Side-chain substitutions in a minibinder against papillomavirus protein E6

The starting design was a helical minibinder of 91 residues, modelled against protein E6 from Papillomaviridae. Its first, third and fourth helices gathered around a largely hydrophobic target helix, while its fifth reached across a neighbouring surface of aromatic residues and arginines.

Target sequence: MATPIRTVRQLSESLCIPYIDVLLPCNFCNYFLSNAEKLLFDHFDLHLVWRDNLVFGCCQGCARTVSLLEFVLYYQESYEVPEIEEILDRPLLQIELRCVTCIKKLSVAEKLEVVSNGERVHRVRNRLKAKCSLCRLYAI

Starting binder: GMEERIEVGEQMLELTEDIVAGKSKDPVEDIRDFAHEASKVNGSKSFEIVFFSWFANAVLADALLWISLIKPVLNSESKDGGFDIFHEFIN

Backbone model:
């Protein structure tokens, strides 16, 4: 029984091949991820999807596009930080957040930026989201 | 409800196709007007602000990719099926 391989780095190590030789198709557009896209997949803390003996990732373009459609279909409500902290009875730093636009998992520093900028937290399909640093910086 | 939101998704696709075909005289303004109308389905200014910024950037940057992705998701026999797979990437 194989231990789940979750990252592109882990896949490279498991297959005993160089990272740049890993061919990872995007689940949505069927193109192979570039080396930069593979690095960003792992940086975003996304996990590989396995179907039978096939492996899939998700390029950043498709991730953003699917995230937008999910936002349109499943947007529920936006909260001020104190509101969501009260609802969940936990401080924001203990609440998992993904980026509303690029789906990147927010770091502690990025959560602190949400607070310092007075930004709201959005609930989409019962998951909480806010802007990560990069998406905030480039107004995307 | 969900039916109205699916219609918004279909209208997003139609607007994107019009922009790619060169039928829009002012794509940014059309996207802004659409974002405003879409916000009425969700009743939130926060939705409108996030949606406009995101939709404008996605469409203007890569409209062909947007069209190729949205059609399969909107046309799938189960709308949740496509998003269930998307959520597997974050589990």
């Amino acid at each position: 029984m194989a231990t789940p391989i979750r990252t592109v780095r882990q896949l490279s190590e498991s297959l005993c091949i160089p990272y740049i030789d890993v061919l990872l198709p995007c689940n949505f557009c069927n193109y192979f991820l570039s080396n930069a896209e593979k690095l960003l997949f792992d940086h975003f803390d996304l996990h590989l999807v396995w179907r039978d003996n096939l492996v899939f990732g998700c390029c950043q373009g498709c991730a953003r596009t699917v995230s937008l459609l999910e936002f349109v279909l499943y947007y529920q409500e936006s909260y001020e930080v104190p509101e969501i902290e009260e609802i969940l009875d936990r401080p924001l730093l203990q609440i998992e957040l993904r980026c509303v636009t690029c789906i990147k998992k927010l770091s502690v520093a990025e959560k602190l930026e949400v607070v310092s900028n007075g930004e709201r937290v959005h609930r989409v399909r019962n998951r909480l989201k806010a802007k990560c640093s990069l998406c905030r910086l480039y107004a995307i | 409800g969900m039916e109205e939101r699916i219609e918004v998704g279909e209208q997003m696709l139609e607007l994107t196709e019009d922009i790619v075909a060169g039928k829009s005289k002012d794509p940014v303004e059309d996207i802004r007007d659409f974002a405003h109308e879409a916000s009425k389905v969700n009743g939130s200014k926060s939705f409108e602000i996030v949606f406009f910024s995101w939709f404008a950037n996605a469409v203007l940057a890569d409209a062909l990719l947007w069209i190729s992705l949205i059609k399969p998701v909107l046309n799938s026999e189960s709308k949740d099926g496509g998003f269930d797979i998307f959520h597997e990437f974050i589990n």

That target helix presented Leu68, Leu69, Phe71, Val72 and Leu73 to the binder. All structures and binding effects here were computed, and none was measured. Each trial altered the parent sequence, meaning the best binder up to that point.

Trial 1 was Arg5Lys + Phe51Tyr. Binder Arg5 had hydrogen-bonded to the backbone of target Leu73 and Tyr75, while Phe51 rested on target Leu68 and Val72. With both installed, the binder was predicted to be inferior. It could not be placed reliably on the target. A shorter reach at position 5 or a buried hydroxyl at 51 could have been responsible.

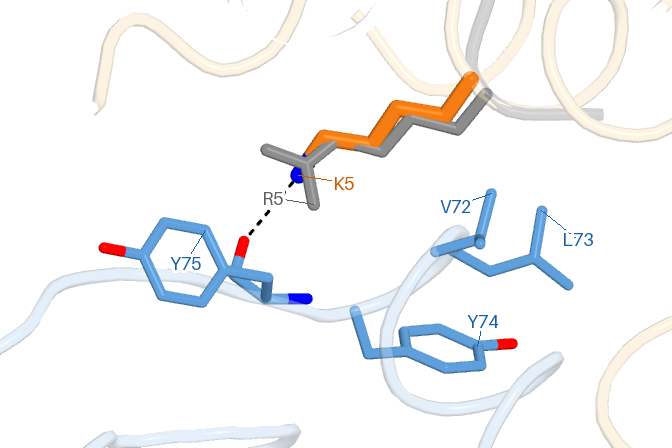
Arg5Lys near target Val72 to Tyr75, with the old side chain gray, the new one orange and target residues blue. In every panel, a dashed line is a polar contact in that particular model; the discussion ignores those that don't recur across predictions.

Trial 2 was Lys79Leu + Phe89His. Binder Lys79 only grazed target Tyr74, whereas Phe89 sat among target Asn27, Phe28, Phe41, Val49, Phe56, Gly57 and Cys58. The predicted consequence was preserved binding, and the parent sequence stayed. Leu79 brushed target Leu73. His89 lost the aromatic neighbours but kept target Val49, Gly57, Cys58 and a backbone bond to target His47. Its side chain also bonded to that backbone, perhaps offsetting the lost packing.

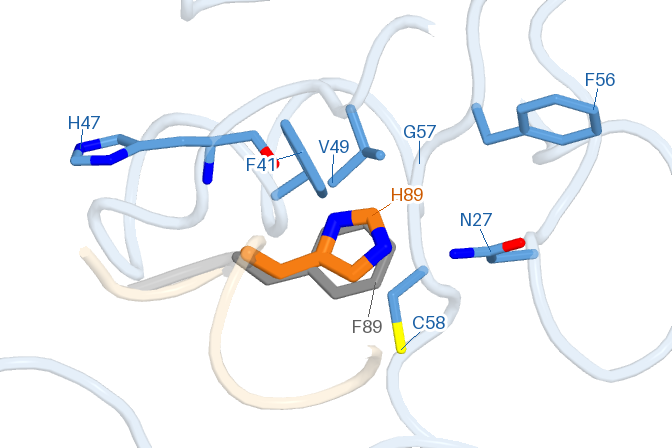
Phe89His among target Asn27, Phe41, His47, Val49, Phe56, Gly57 and Cys58.

Trial 3, Arg5Ile, changed only the arginine that bonded to the backbone of target Leu73 and Tyr75. It made predicted binding weaker, and no dependable bound structure emerged. An isoleucine side chain cannot donate hydrogen bonds, so the end of the target helix probably lost a useful polar partner.

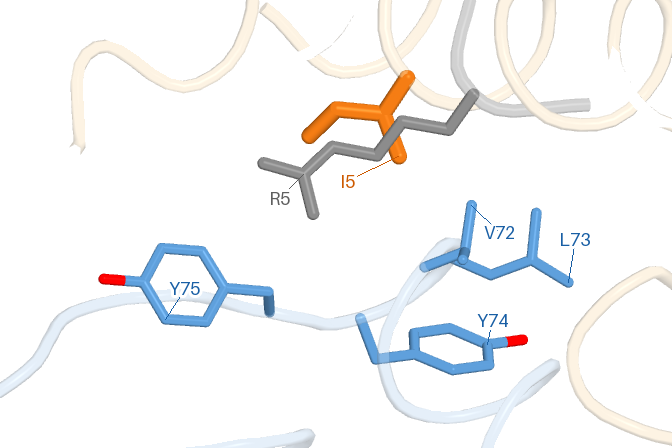
Arg5Ile beside target Val72, Leu73, Tyr74 and Tyr75.

Trial 4, Gly9Lys, added a side chain where the first helix scarcely reached target Val72. The variant's expected affinity stayed about level with the parent sequence, and it was not kept. Lys9 lay against target Leu69 and Leu73, while binder Ile85 left target Arg51. The cost of holding a charge near leucines may have cancelled the added packing.

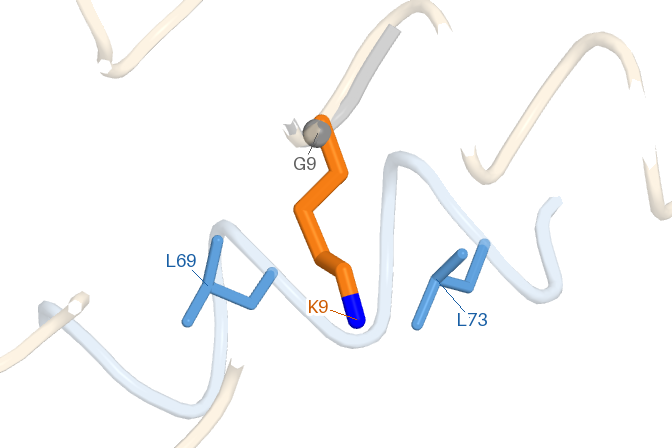
Gly9Lys with target Leu69 and Leu73.

Trial 5, Ile6Val, shortened a first-helix residue in marginal contact with target Leu73. The prediction was parity, so Ile6 remained. Valine made the same glancing contact, suggesting that the missing methyl group had contributed little.

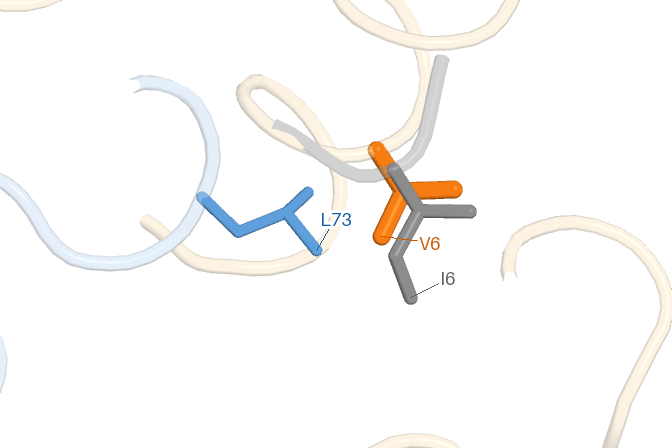
Ile6Val next to target Leu73.

Trial 6, Asp84Trp, replaced a fifth-helix residue that formed a salt bridge with target Arg125. With tryptophan installed, the binder was computed to be equivalent, and the parent sequence stood. The indole lay against that arginine, and binder Phe83 lost some packing. Aromatic rings pair well with arginine, so one favorable interaction may have replaced another.

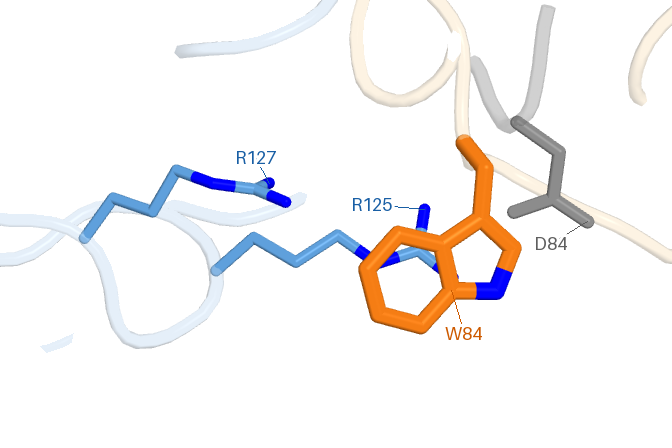
Asp84Trp with target Arg125 and Arg127.

Trial 7, Trp54Asp, replaced a bulky third-helix residue touching target Arg64, Ser67, Leu68, Phe71, Val100 and Thr101. The predicted consequence was greatly strengthened binding, and Asp54 entered the parent sequence. It hydrogen-bonded to target Thr101 and formed a salt bridge with target Lys131. Nearby, binder Phe51 reached target Phe71, and binder Phe52 and Ser53 engaged target Ile140. Despite its extensive contacts, tryptophan had probably crowded a site whose hydroxyl and positive charge suited a small acid.

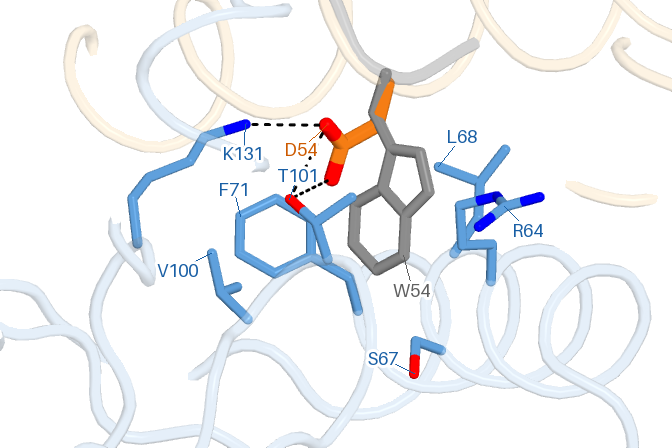
Trp54Asp among target Arg64, Ser67, Leu68, Phe71, Val100, Thr101 and Lys131.

Trial 8 was Met12Val + Phe86Leu. Binder Met12 covered target Leu68 and Val72, and Phe86, in this parent sequence, met target Val66 and Glu70. The pair made modelled binding far weaker. Val12 had no consistent target contact, although Leu86 settled among target Phe28, Ala63, Val66, Ser67 and Ile103. Losing methionine's reach is a plausible cause, but neither substitution was tested alone.

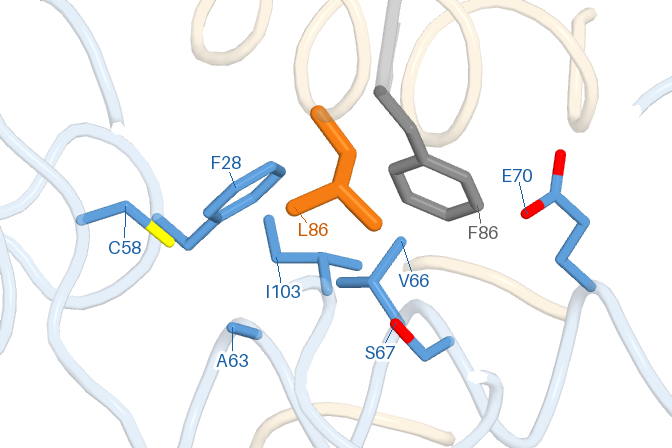
Phe86Leu among target Phe28, Cys58, Ala63, Val66, Ser67, Glu70 and Ile103.

Trial 9, Phe55Trp, enlarged a third-helix ring resting on target Leu68. The variant's predicted affinity sank far below that of the parent sequence. Trp55 still touched that leucine, but packing was lost between binder Phe51 and target Phe71, and between binder Ser53 and target Ile140. The larger ring may have nudged the helix out of position.

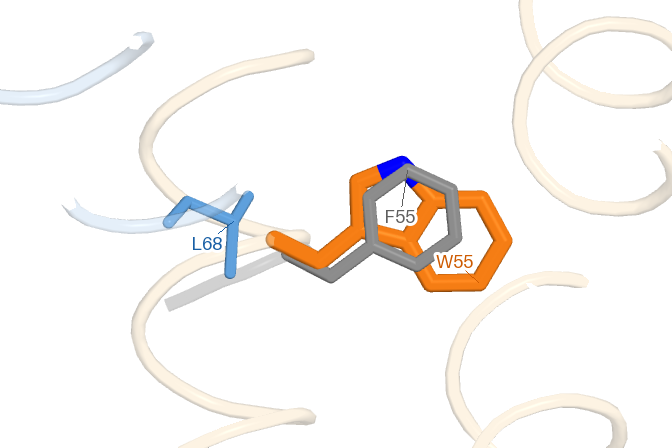
Phe55Trp against target Leu68.

Trial 10, Asn42Tyr, changed a second-helix residue that leaned on target Tyr75. The prediction was an affinity gain, and Tyr42 was carried forward alongside Asp54. It kept the old contact, covered target Val72 and hydrogen-bonded to that valine's backbone. Tyrosine probably suited this spot because it offered both a ring for nonpolar surface and a hydroxyl for exposed backbone.

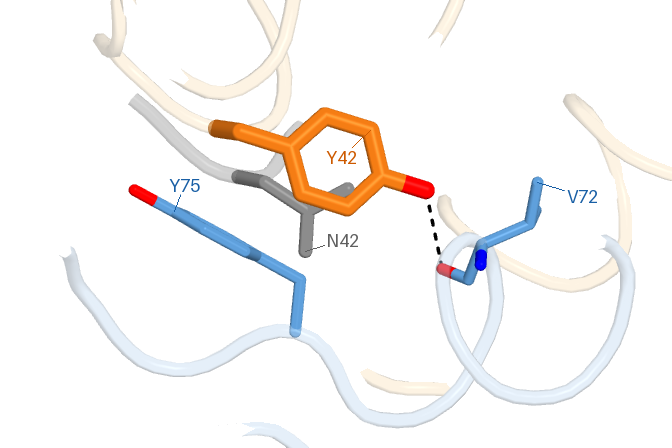
Asn42Tyr with target Val72 and Tyr75.

Trial 11, Arg5Phe, put a ring in place of the arginine bonded to the backbone of target Leu73 and Tyr75. With it installed, the binder was predicted to be far inferior. Phe5 touched both residues without hydrogen-bonding, and binder Asp80 lost its bond to target Tyr74. As with isoleucine, hydrophobic bulk apparently could not replace arginine's long polar reach.

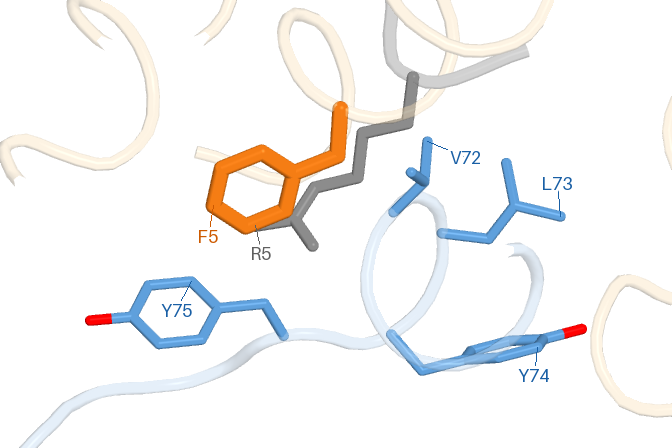
Arg5Phe beside target Val72, Leu73, Tyr74 and Tyr75.

Trial 12 was Phe51Arg + Trp66Ile. Binder Phe51 lay on target Leu68 and Val72, and Trp66 on target Thr65 and Leu68. The computed consequence was severely weakened binding, with no trustworthy arrangement of the complex. Pushing a charge onto the hydrophobic patch seems a likely cause, although the two effects were not separated.

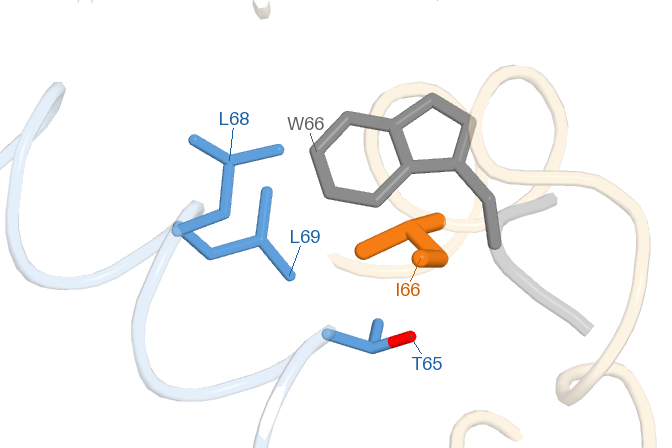
Trp66Ile near target Thr65, Leu68 and Leu69.

Trial 13 was Phe47Arg + Glu88Asp. Binder Phe47 nestled against target Phe71 and Tyr75, while Glu88 touched target Val49. Together they made predicted binding much weaker, and the binder's placement became uncertain. Arginine may have disrupted the aromatic cluster, but aspartate, a poorer helix former than glutamate, could also have contributed.

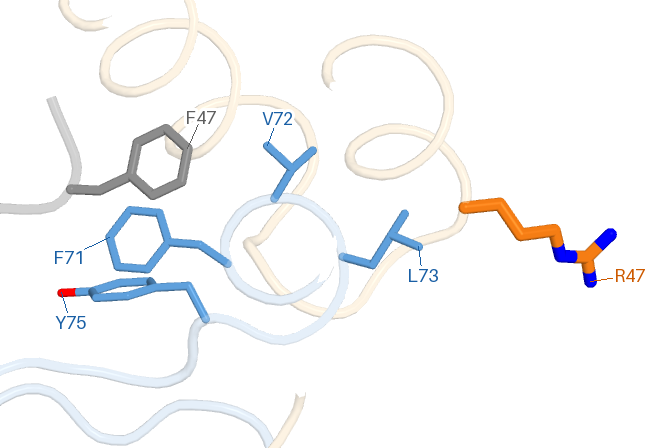
Phe47Arg, overlaid on the earlier design's pose, with target Phe71, Val72, Leu73 and Tyr75.

Trial 14 was Leu69Ile + Asn91Gln. Binder Leu69 contacted target Phe28, Cys62 and Thr65, and the terminal Asn91 bonded through its backbone to target His47. Expected affinity stayed roughly level, and neither substitution was kept. Ile69 retained those neighbours and added target Cys29, while Gln91 only skimmed the histidine. Both changes conserved side-chain chemistry, which probably explains the tolerance.

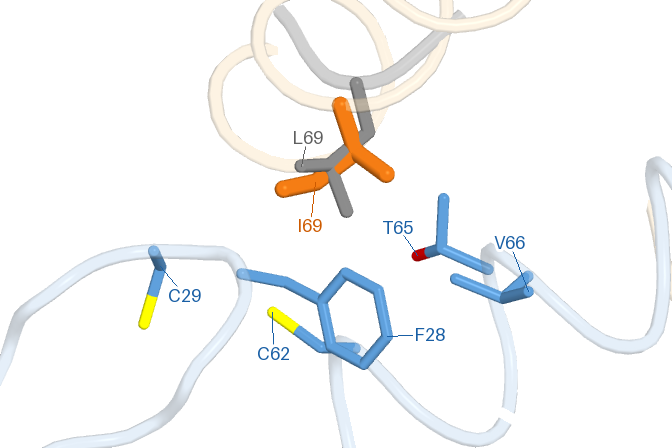
Leu69Ile among target Phe28, Cys29, Cys62, Thr65 and Val66.

Trial 15, Phe89Asn, removed the ring from the pocket lined by target Phe28, Phe41, Val49 and Phe56. The prediction was a large affinity loss. Asn89 touched only target Val49, and the backbone bond to target His47 disappeared. Given that histidine was tolerated in trial 2, this pocket seemed to need a ring to fill it, even a somewhat polar one.

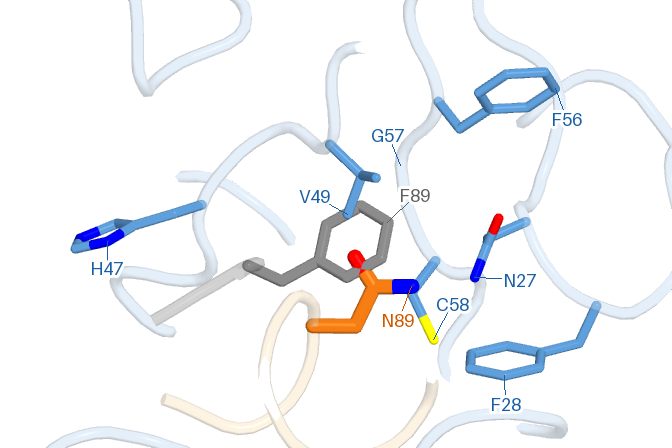
Phe89Asn among target Asn27, Phe28, His47, Val49, Phe56, Gly57 and Cys58.

Trial 16, Gly9Ala, added a methyl group to the residue just within reach of target Val72. With alanine installed, the binder was modelled as equivalent, so glycine stayed. Ala9 only grazed target Leu69 and Val72, and was presumably too short to bury much surface.

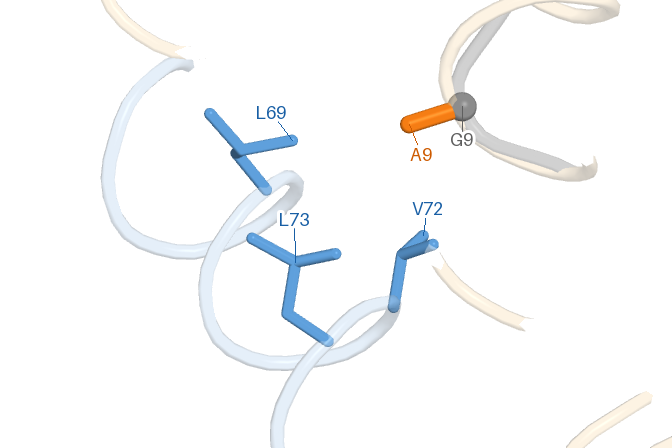
Gly9Ala facing target Leu69, Val72 and Leu73.

Trial 17, His87Ser, replaced a fifth-helix residue hydrogen-bonded to target Glu70, Arg125 and Arg127. The predicted consequence was preserved binding, and the parent sequence was retained. Ser87 made only faint contact with target Arg127, and binder Asp80 lost its links to target Tyr74 and Arg125. The contacts do not explain the tolerance, though polar bonds that compete with water often contribute little.

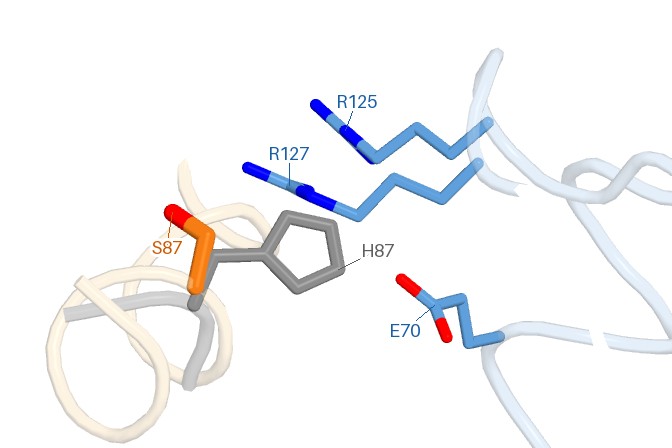
His87Ser with target Glu70, Arg125 and Arg127.

Trial 18, Phe83Ile, shrank a fifth-helix residue spanning target Val66, Leu69, Glu70, Leu73 and Tyr74. It made computed binding essentially no different and was not adopted. Ile83 met target Glu70, Tyr74 and Arg125, so a smaller hydrophobic side chain apparently sufficed.

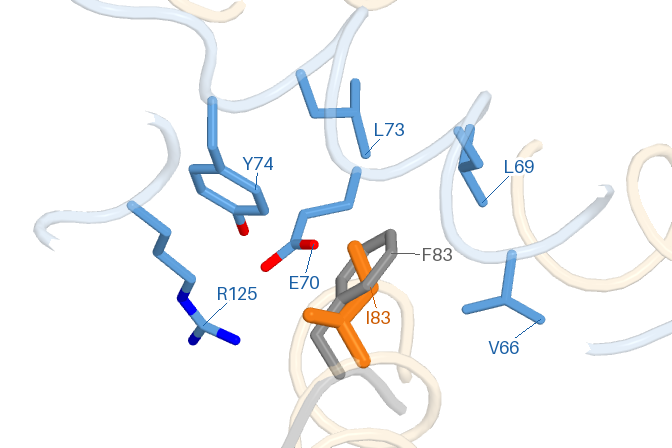
Phe83Ile among target Val66, Leu69, Glu70, Leu73, Tyr74 and Arg125.

Trial 19 was Gly9Leu + Trp66Leu. Binder Gly9 hardly reached target Val72, while Trp66 rested on target Thr65 and Leu68. The variant's predicted affinity rose above that of the parent sequence, and both substitutions were kept. Leu9 pressed against target Val72 and Leu73, whereas Leu66 only brushed target Thr65, Leu68 and Leu69. Leu9 may have supplied the reach alanine lacked without lysine's charge, but relief of crowding at position 66 is also possible, so the credit belongs to the pair.

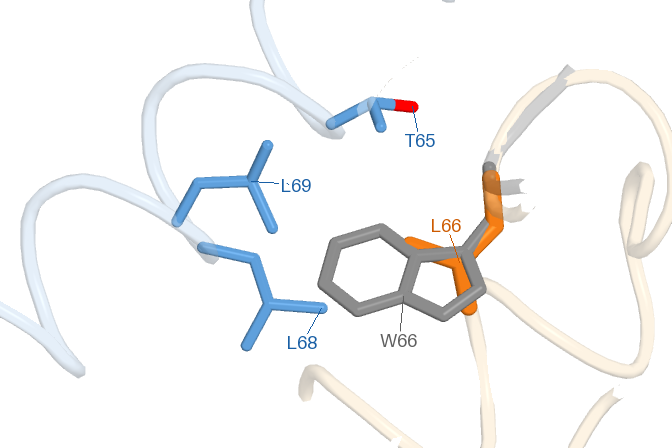
Trp66Leu near target Thr65, Leu68 and Leu69.

The best design overall carried Gly9Leu + Asn42Tyr + Trp54Asp + Trp66Leu. It was predicted to bind far better than the starting design, and its interface was modelled with confidence.

Final binder: GMEERIEVLEQMLELTEDIVAGKSKDPVEDIRDFAHEASKVYGSKSFEIVFFSDFANAVLADALLLISLIKPVLNSESKDGGFDIFHEFIN

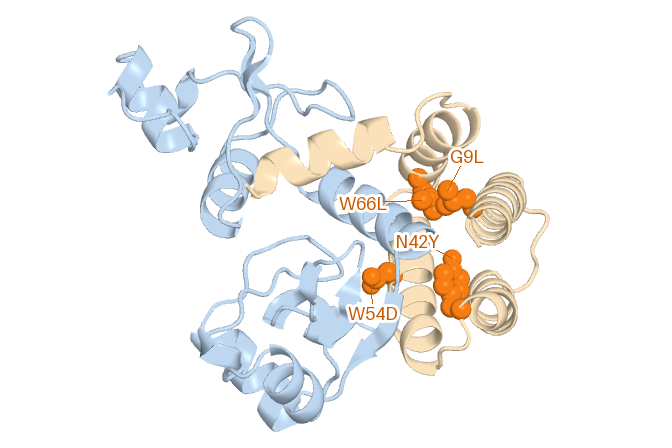
The whole final complex, with the target pale blue, the binder pale orange and side chains that differ from the start as orange spheres.

Taken together, the predictions favor well-fitted hydrophobic cover over target Leu68, Phe71, Val72 and Leu73, supplied here by binder Leu9, Met12, Phe47, Phe51 and Phe55, although the evidence for most of these came from paired substitutions. Around that patch they favor specific polar partners: Arg5 and Tyr42 for the backbone at the end of the target helix, and a small acid at binder position 54 for target Thr101 and Lys131. Binder position 89 appears to need a ring for the target's aromatic pocket, while positions 6, 83, 84 and 87 allow more freedom.

The predictions disfavor replacing binder Arg5, placing tryptophan at 54 or 55, or putting a small amide at 89. Less certainly, they also argue against shortening Met12 or introducing arginine at 47 or 51. Throughout, matching the local size and chemistry of the target was a better guide to predicted affinity than how much of it a side chain touched.